# Designing a minibinder for dynein light chain roadblock

The target is dynein light chain roadblock from Parabasalia, possibly just one domain of it.

Target sequence: MSEVDQTLKRIVGNKSVDGILVLDGKNKVTHAALKQFEQNKVAEKLSPLIEKARCMVRDLDPTNDLTFLRIRADNYEILVSPGDDYTLIVFQKVTPLEL

Starting binder: SYSFEDILKIIERYLNKPPLDAPLEKAAEKADDKDKKKKKIYIEIEARRRDSKDVDGPDLKIYIFLVTDDPDDLLIVLLQ

Here is the predicted structure of the unmutated complex.
Amino acid sequence: MSEVDQTLKRIVGNKSVDGILVLDGKNKVTHAALKQFEQNKVAEKLSPLIEKARCMVRDLDPTNDLTFLRIRADNYEILVSPGDDYTLIVFQKVTPLEL
Amino acid sequence: SYSFEDILKIIERYLNKPPLDAPLEKAAEKADDKDKKKKKIYIEIEARRRDSKDVDGPDLKIYIFLVTDDPDDLLIVLLQ
């Protein structure tokens, strides 16, 4: 099978991965496997944040493109990588920051 | 020009890599007593030059650190 399928299976199979969301070029959900969050609300909230990050990068240095965005909360992270046709969003459980 | 295969590889690279802790450690050291009970959100933004042929690391990193009085306020707003 393709390298794409193998990589996706490794990500899904990671024990710390708590959810996956894929958006198309219009920021519409094309795939979702979420347990803690409602997929449409996640897409609605994250899409403007991703676009603001894109604009920030462009303003700082227009020769750069946004490739990765990480949002870390106390016990989880949201990993985002926007591509040409799709945006991949992964939710990962992490060790709490506070101590 | 980032295909679905490319973004999968980017995510996988960071999936088991711990976050950079240095900015968070410095913020914790400088926090006042009143800030110790507040919820903390850390945002890392990474970018690469369009003409770069090396995809191993970012050319630009931006860190944003947020502190809130209501532990559910910012995350609820972002994810609700």
């Amino acid at each position: 099978m393709s390298e794409v399928d193998q990589t996706l299976k490794r990500i899904v199979g990671n024990k710390s991965v708590d959810g996956i969301l894929v958006l198309d070029g219009k920021n519409k959900v094309t795939h979702a496997a979420l347990k803690q969050f409602e997929q449409n609300k996640v897409a609605e909230k994250l899409s403007p944040l991703i676009e603001k990050a894109r604009c920030m990068v462009r303003d700082l240095d227009p020769t750069n493109d946004l490739t990765f965005l990480r949002i870390r909360a106390d016990n989880y992270e949201i990993l985002v990588s926007p591509g040409d046709d799709y945006t991949l969003i992964v939710f990962q459980k992490v060790t709490p920051l506070e101590l | 020009s980032y295909s679905f295969e490319d973004i999968l590889k980017i995510i996988e690279r960071y999936l088991n890599k711990p976050p950079l802790d240095a900015p968070l450690e410095k913020a914790a050291e400088k926090a006042d007593d009143k800030d110790k009970k507040k919820k903390k959100i850390y945002i890392e933004i990474e970018a690469r030059r369009r003409d770069s042929k090396d995809v191993d690391g970012p050319d630009l990193k931006i860190y944003i650190f947020l502190v809130t009085d209501d532990p559910d306020d910012l995350l609820i707003v972002l994810l609700q």

Every structure and binding effect described here is a model's best estimate, and none has been measured.

## The first strand and outlying positions

The first mutant carries I41P and is predicted to match the incumbent, the best design so far, in binding. I41, in the binder's first strand, rests against target A73, whereas proline only grazes R72 and A73. This design seems able to spare the contact, and isoleucine stays.

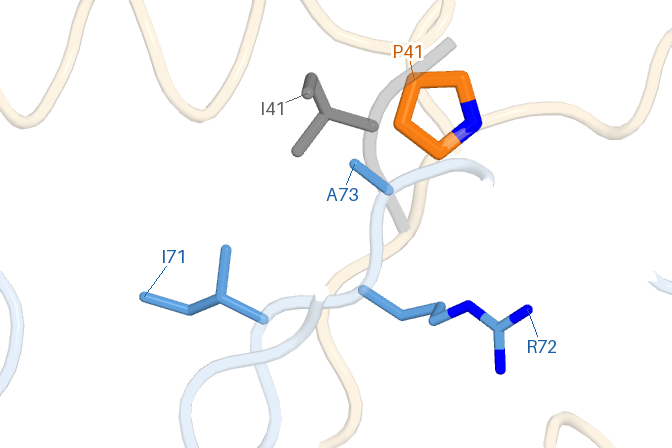
Close-up of I41P near target I71, R72 and A73, with the old side chain gray, the new one orange and target residues blue. Each close-up shows one of several predicted models, with close polar atoms joined by dashes; the discussion ignores those that don't recur across predictions.

The Q80N mutant is modelled as neither stronger nor weaker than the incumbent. The binder's terminal residue brushes target K41 and K45 before and after, so shortening its amide side chain probably has little to disturb. Glutamine is retained.

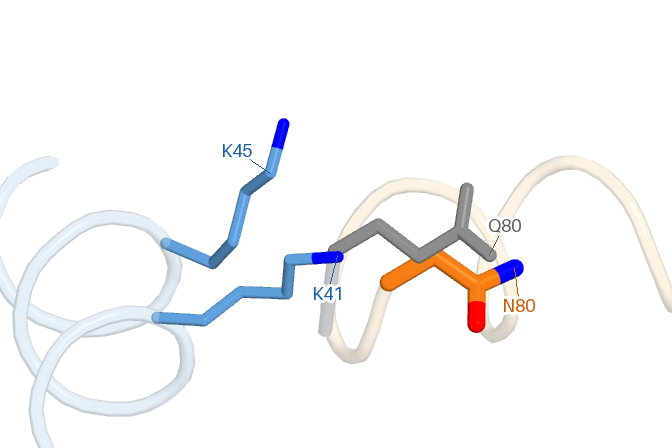
Close-up of Q80N with target K41 and K45.

D32R with E46N: a better binder by prediction, and the new incumbent. In the binder's second helix, D32 has no lasting contact, and arginine just reaches target L99. On the first strand, N46 keeps the glutamate's hydrogen bonds with target T67 and F68 and still lies against F68. Elsewhere, binder D54 gains a hydrogen bond to target T67. A neutral side chain may suit the aromatic neighbor better, but neither replacement is tested alone.

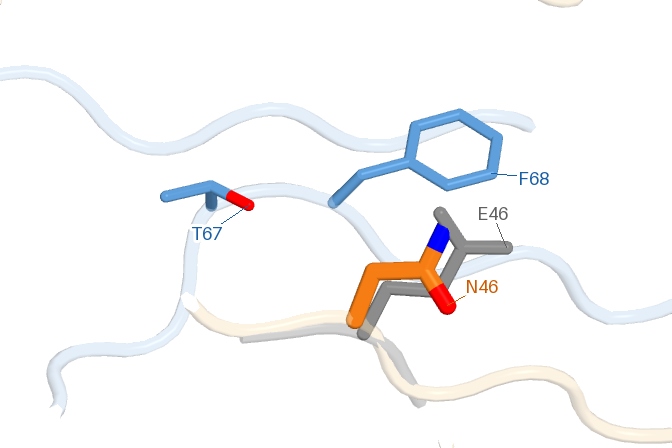
Close-up of E46N with target T67 and F68.

Given D21K, the model expects unaltered binding. Neither residue at this binder loop position holds onto the target, which may be why reversing the charge goes unnoticed. The incumbent stands.

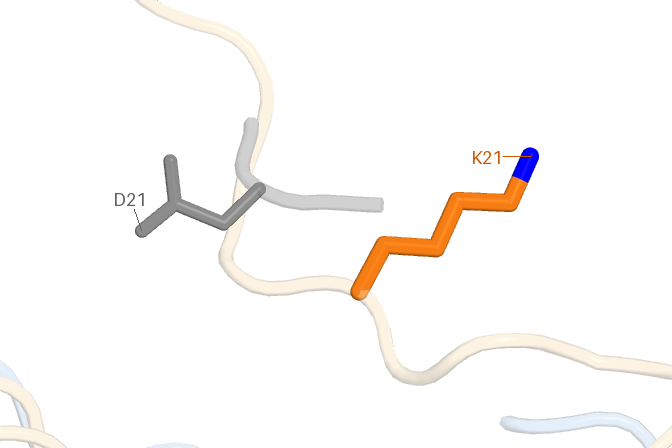
Close-up of D21K, with the old binder laid onto the new pose and no target residue near enough to draw.

Once Y42I is introduced, predicted binding tightens, and this mutant becomes the incumbent. Both residues pair their backbone with target R72, but isoleucine gives up the tyrosine's contact with target L97. The contacts do not explain the gain. Perhaps isoleucine, whose β-branched side chain favors strands, steadies the pairing.

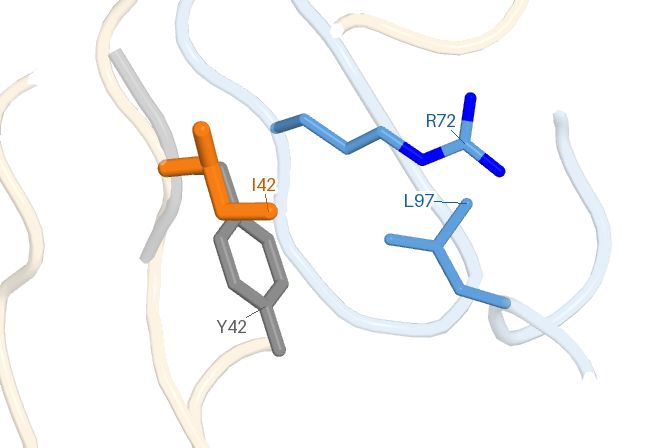
Close-up of Y42I with target R72 and L97.

## The third helix

With P71T, the binder is predicted to underperform the incumbent. P71, in its third helix, sits against the target loop residues A73 and D74, while threonine makes no consistent contact. The rigid ring may help seat the helix on that loop, and proline is kept.

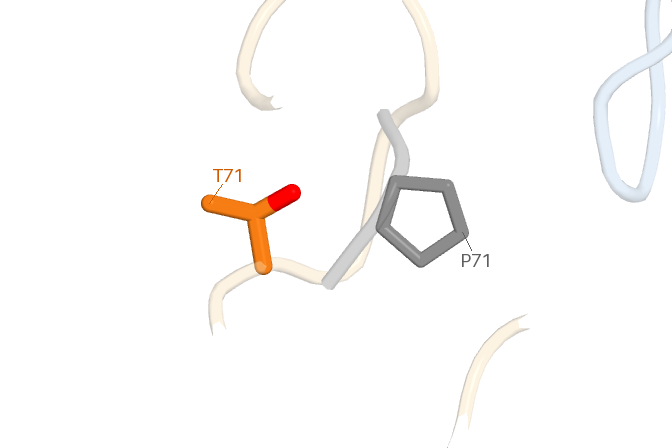
Close-up of P71T, with the old binder laid onto the new pose and no target residue near enough to draw.

The mutant combining K26R and L75M is computed to be weaker and is set aside. Position 26, in the binder's second helix, stays clear of the target either way. Binder L75 nestles among target A73, Y76 and I78, but methionine meets K45 instead, and binder P71 loses its contacts too. A displaced third helix is a plausible cause, though the two replacements cannot be separated.

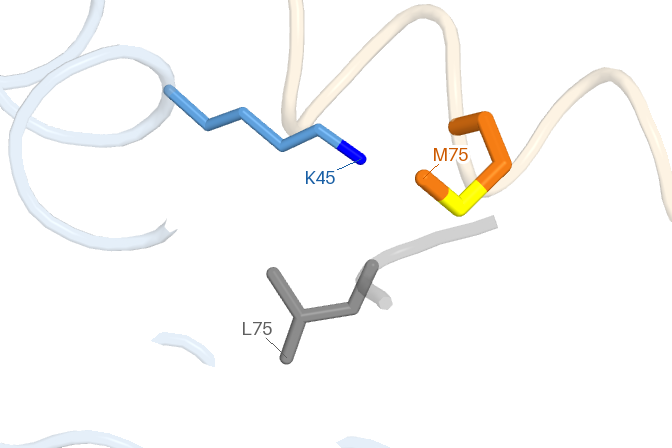
Close-up of L75M with target K45, the old binder laid onto the new pose.

## The first helix and the strand's far end

L8Q with R50K: a worse binder in the model, so neither is kept. L8, in the binder's first helix, lies against target V4, T7, L8 and L88. Glutamine retains only T7 of these, adding a contact with target I11 and a hydrogen bond to R10. In the loop after the binder's first strand, lysine lacks R50's salt bridge to target D65 and its hydrogen bond to the N64 backbone. Either lost hydrophobic burial or a poorer polar anchor could be responsible.

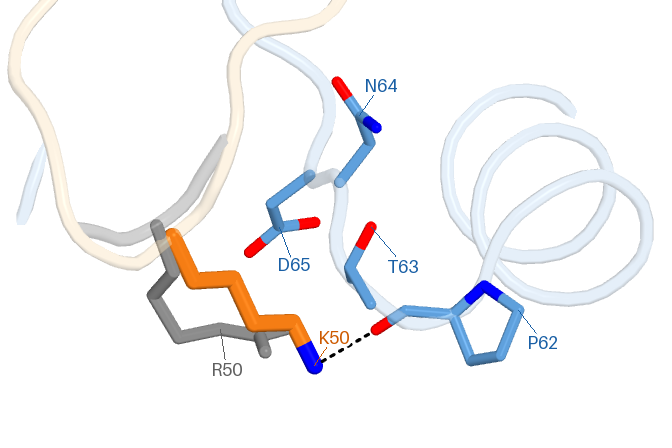
Close-up of R50K with target P62, T63, N64 and D65.

Given R48V, the model expects improved binding, making this the incumbent. Valine preserves the strand's backbone hydrogen bonds with target N64 and D65 and adds contact with T67. Binder Y14 and Q80 also gain hydrogen bonds, to target R70 and K41 respectively. As at position 42, a β-branched hydrophobic residue may favor the paired strand.

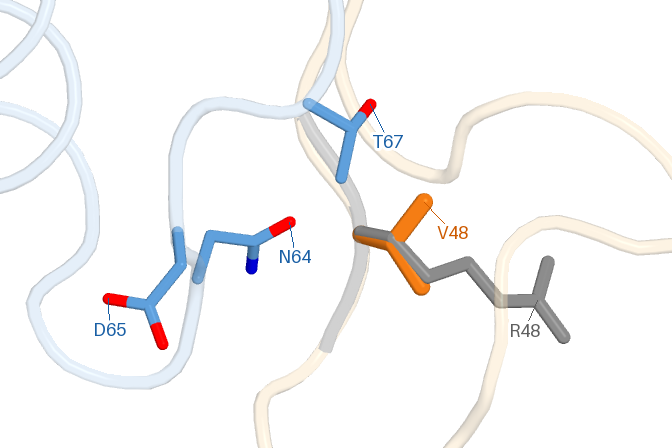
Close-up of R48V with target N64, D65 and T67.

## The first and second helices

Once Y14G is introduced, the binder is expected to bind less tightly. Y14, in its first helix, leans on target F68 and has a hydrogen bond with R70 that involves the backbone. Glycine only skims F68, R70 and L79 of the target. It removes an aromatic contact and tends to loosen helices, and either could account for the decline. Tyrosine stays.

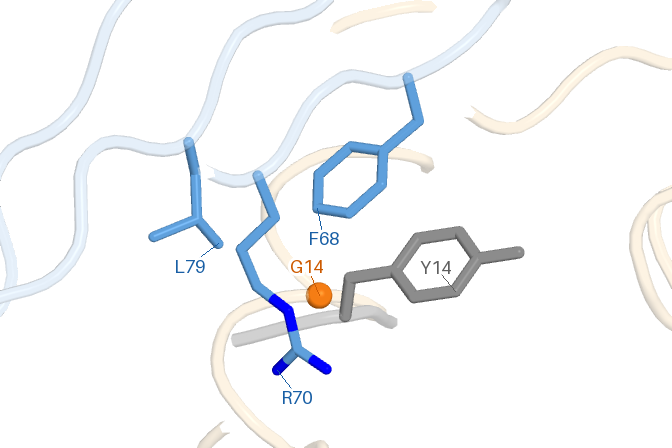
Close-up of Y14G with target F68, R70 and L79.

The next mutant carries I7L and is predicted to fall far below the incumbent. I7, in the binder's first helix, fits among target S81, G83, Y86, T87 and L88. Leucine gains a hydrogen bond with S81 but loses T87, and binder Y2 loses its contact with target T67 and its hydrogen bonds to D84. The two side chains are isomers, so this site appears to select for shape, with leucine perhaps dislodging the binder's N-terminus. Isoleucine remains.

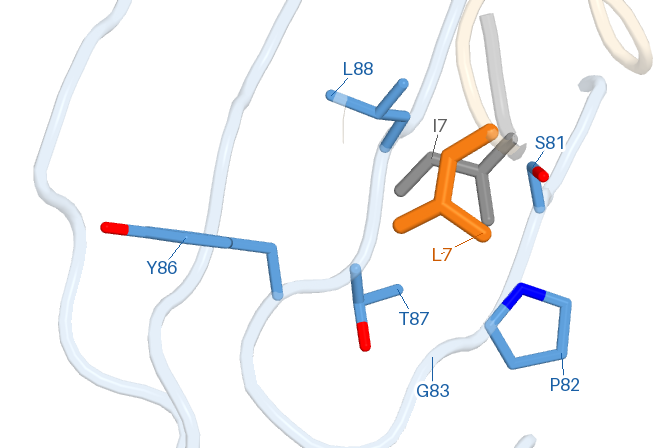
Close-up of I7L with target S81, P82, G83, Y86, T87 and L88.

The D35E mutant is modelled as a much weaker binder and is dropped. Neither acid, in the binder's second helix, engages the target. Elsewhere, binder Y14 and K17 lose hydrogen bonds to target R70 while binder P18 gains one. This suggests a shift around the end of the first helix, but the contacts do not reveal why an extra methylene would cause it.

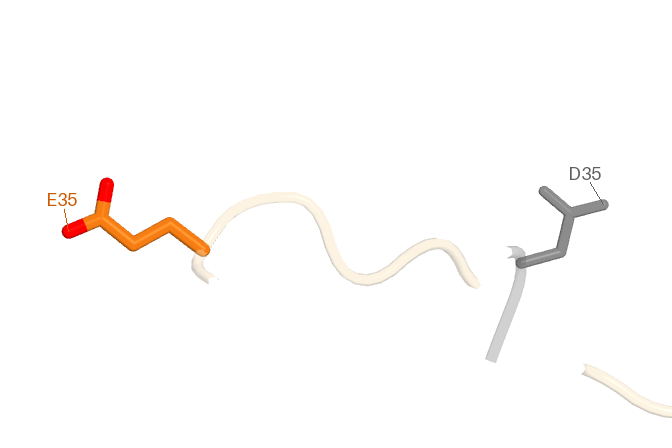
Close-up of D35E, with the old binder laid onto the new pose and no target residue near enough to draw.

## The first strand and its neighbors

I41P, now on the current incumbent: a far worse binder by prediction, and not adopted. The contact with target A73 disappears, proline only grazes R72, and the hydrogen bonds around target R70 rearrange as they do with D35E. This replacement is neutral in the starting design, so its cost seems to depend on the surrounding sequence. Proline may sit badly beside the newer I42, although no mutant isolates that combination.

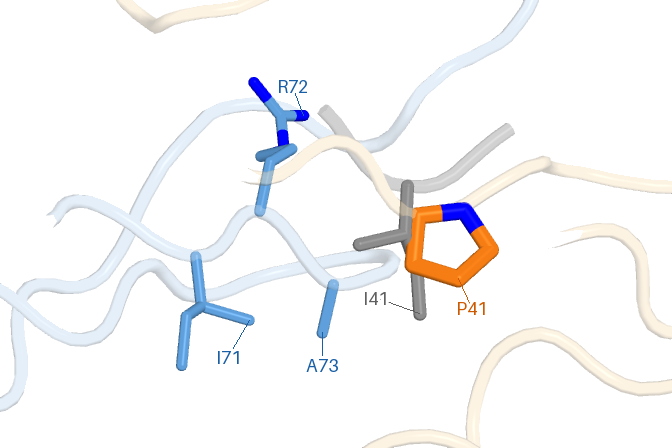
Close-up of I41P with target I71, R72 and A73.

Given E44S, the model expects greatly diminished binding, and glutamate stays. Binder E44 both pairs its backbone with target R70 and forms a salt bridge to it. Serine keeps the pairing but has no charge, and the neighboring binder residues I41 and I45 lose touch with target A73 and A53 respectively. The salt bridge probably helps hold this stretch of strand in place.

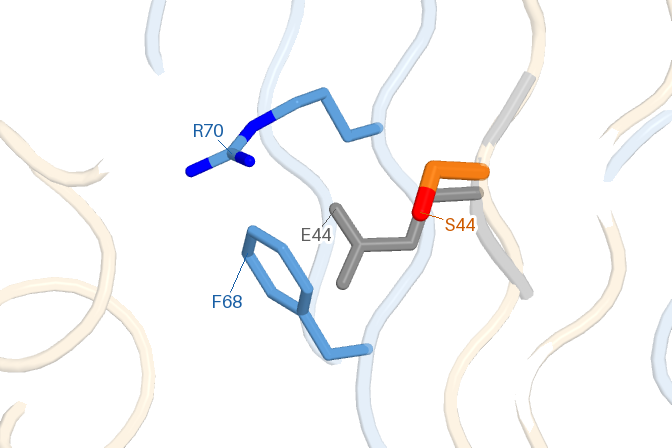
Close-up of E44S with target F68 and R70.

Once Y14G and D51G are introduced together, predicted binding weakens, leaving the incumbent unchanged. Glycine at binder position 14 again gives up the aromatic contact with target F68 and the hydrogen bond with R70. In the loop after the strand, D51 has no regular partner, and glycine makes only slight contact with target D65. Y14G is unfavorable alone, so it could explain the result, and D51G does not rescue it.

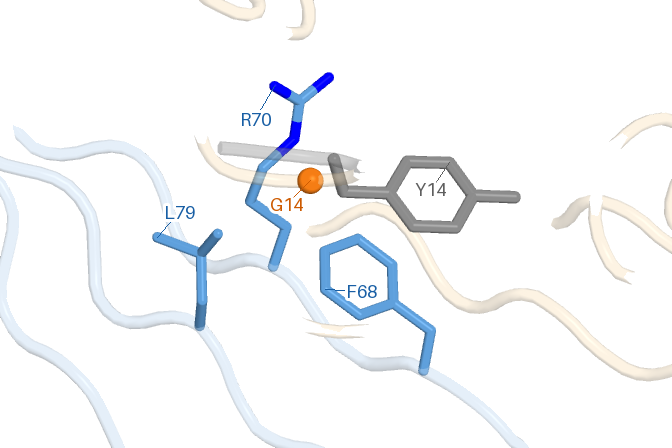
Close-up of Y14G with target F68, R70 and L79.

With K39L, the binder is predicted to underperform the incumbent, so lysine is kept. K39, in the loop before the binder's first strand, lightly touches target D74, whereas leucine finds no partner. Binder I41 also loses target A73, and binder I76 loses target F37. A positive charge may suit this spot near an aspartate, though the original contact is faint.

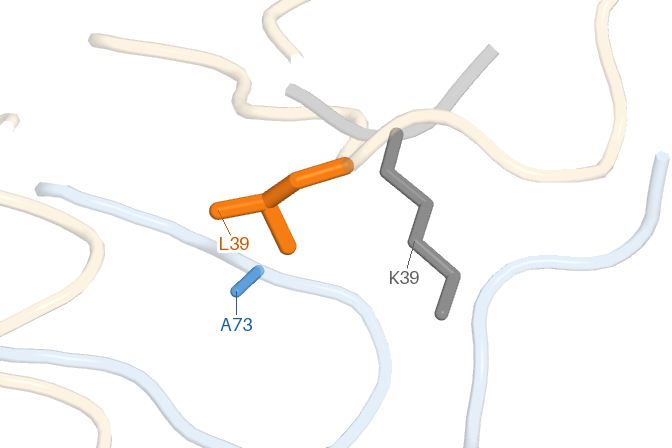
Close-up of K39L with target A73, the old binder laid onto the new pose.

## The whole interface

The best design carries D32R, Y42I, E46N and R48V. It is predicted to bind far better than the starting design, with a confidently modelled interface.

Final binder: SYSFEDILKIIERYLNKPPLDAPLEKAAEKARDKDKKKKKIIIEINAVRRDSKDVDGPDLKIYIFLVTDDPDDLLIVLLQ

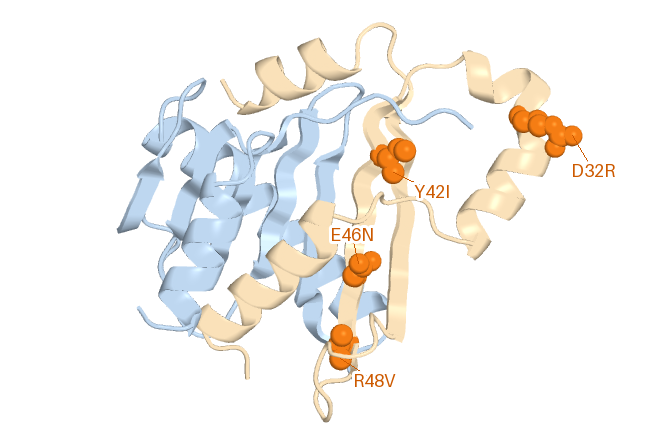
The final complex, with the target pale blue, the binder pale orange and the side chains that differ from the start as orange spheres.

The predictions favor a binder strand that pairs with the target backbone from D65 to R72. On that strand they prefer β-branched hydrophobic residues at 42 and 48 and an acidic side chain at 44 to meet target R70. Asparagine at 46 is favored in combination with arginine at 32.

The binder's first helix supplies a hydrophobic face through F4, I7, L8, I11 and L15. The predictions particularly favor isoleucine at 7, against target S81 and Y86 to L88, and tyrosine at 14, against target F68. On the third helix, they support keeping P71 by target A73 and D74. Binder L75 near target Y76 and I78, L8 in the first helix and R50 opposite target D65 also look worth keeping, though each is tested only alongside another replacement.

The changes to avoid, according to the model, are glycine at 14, proline at 41 in the improved strand, loss of the charge at 39 or 44, and even the conservative-looking I7L and D35E. Binder positions 21 and 80 appear more forgiving of the replacements tried there.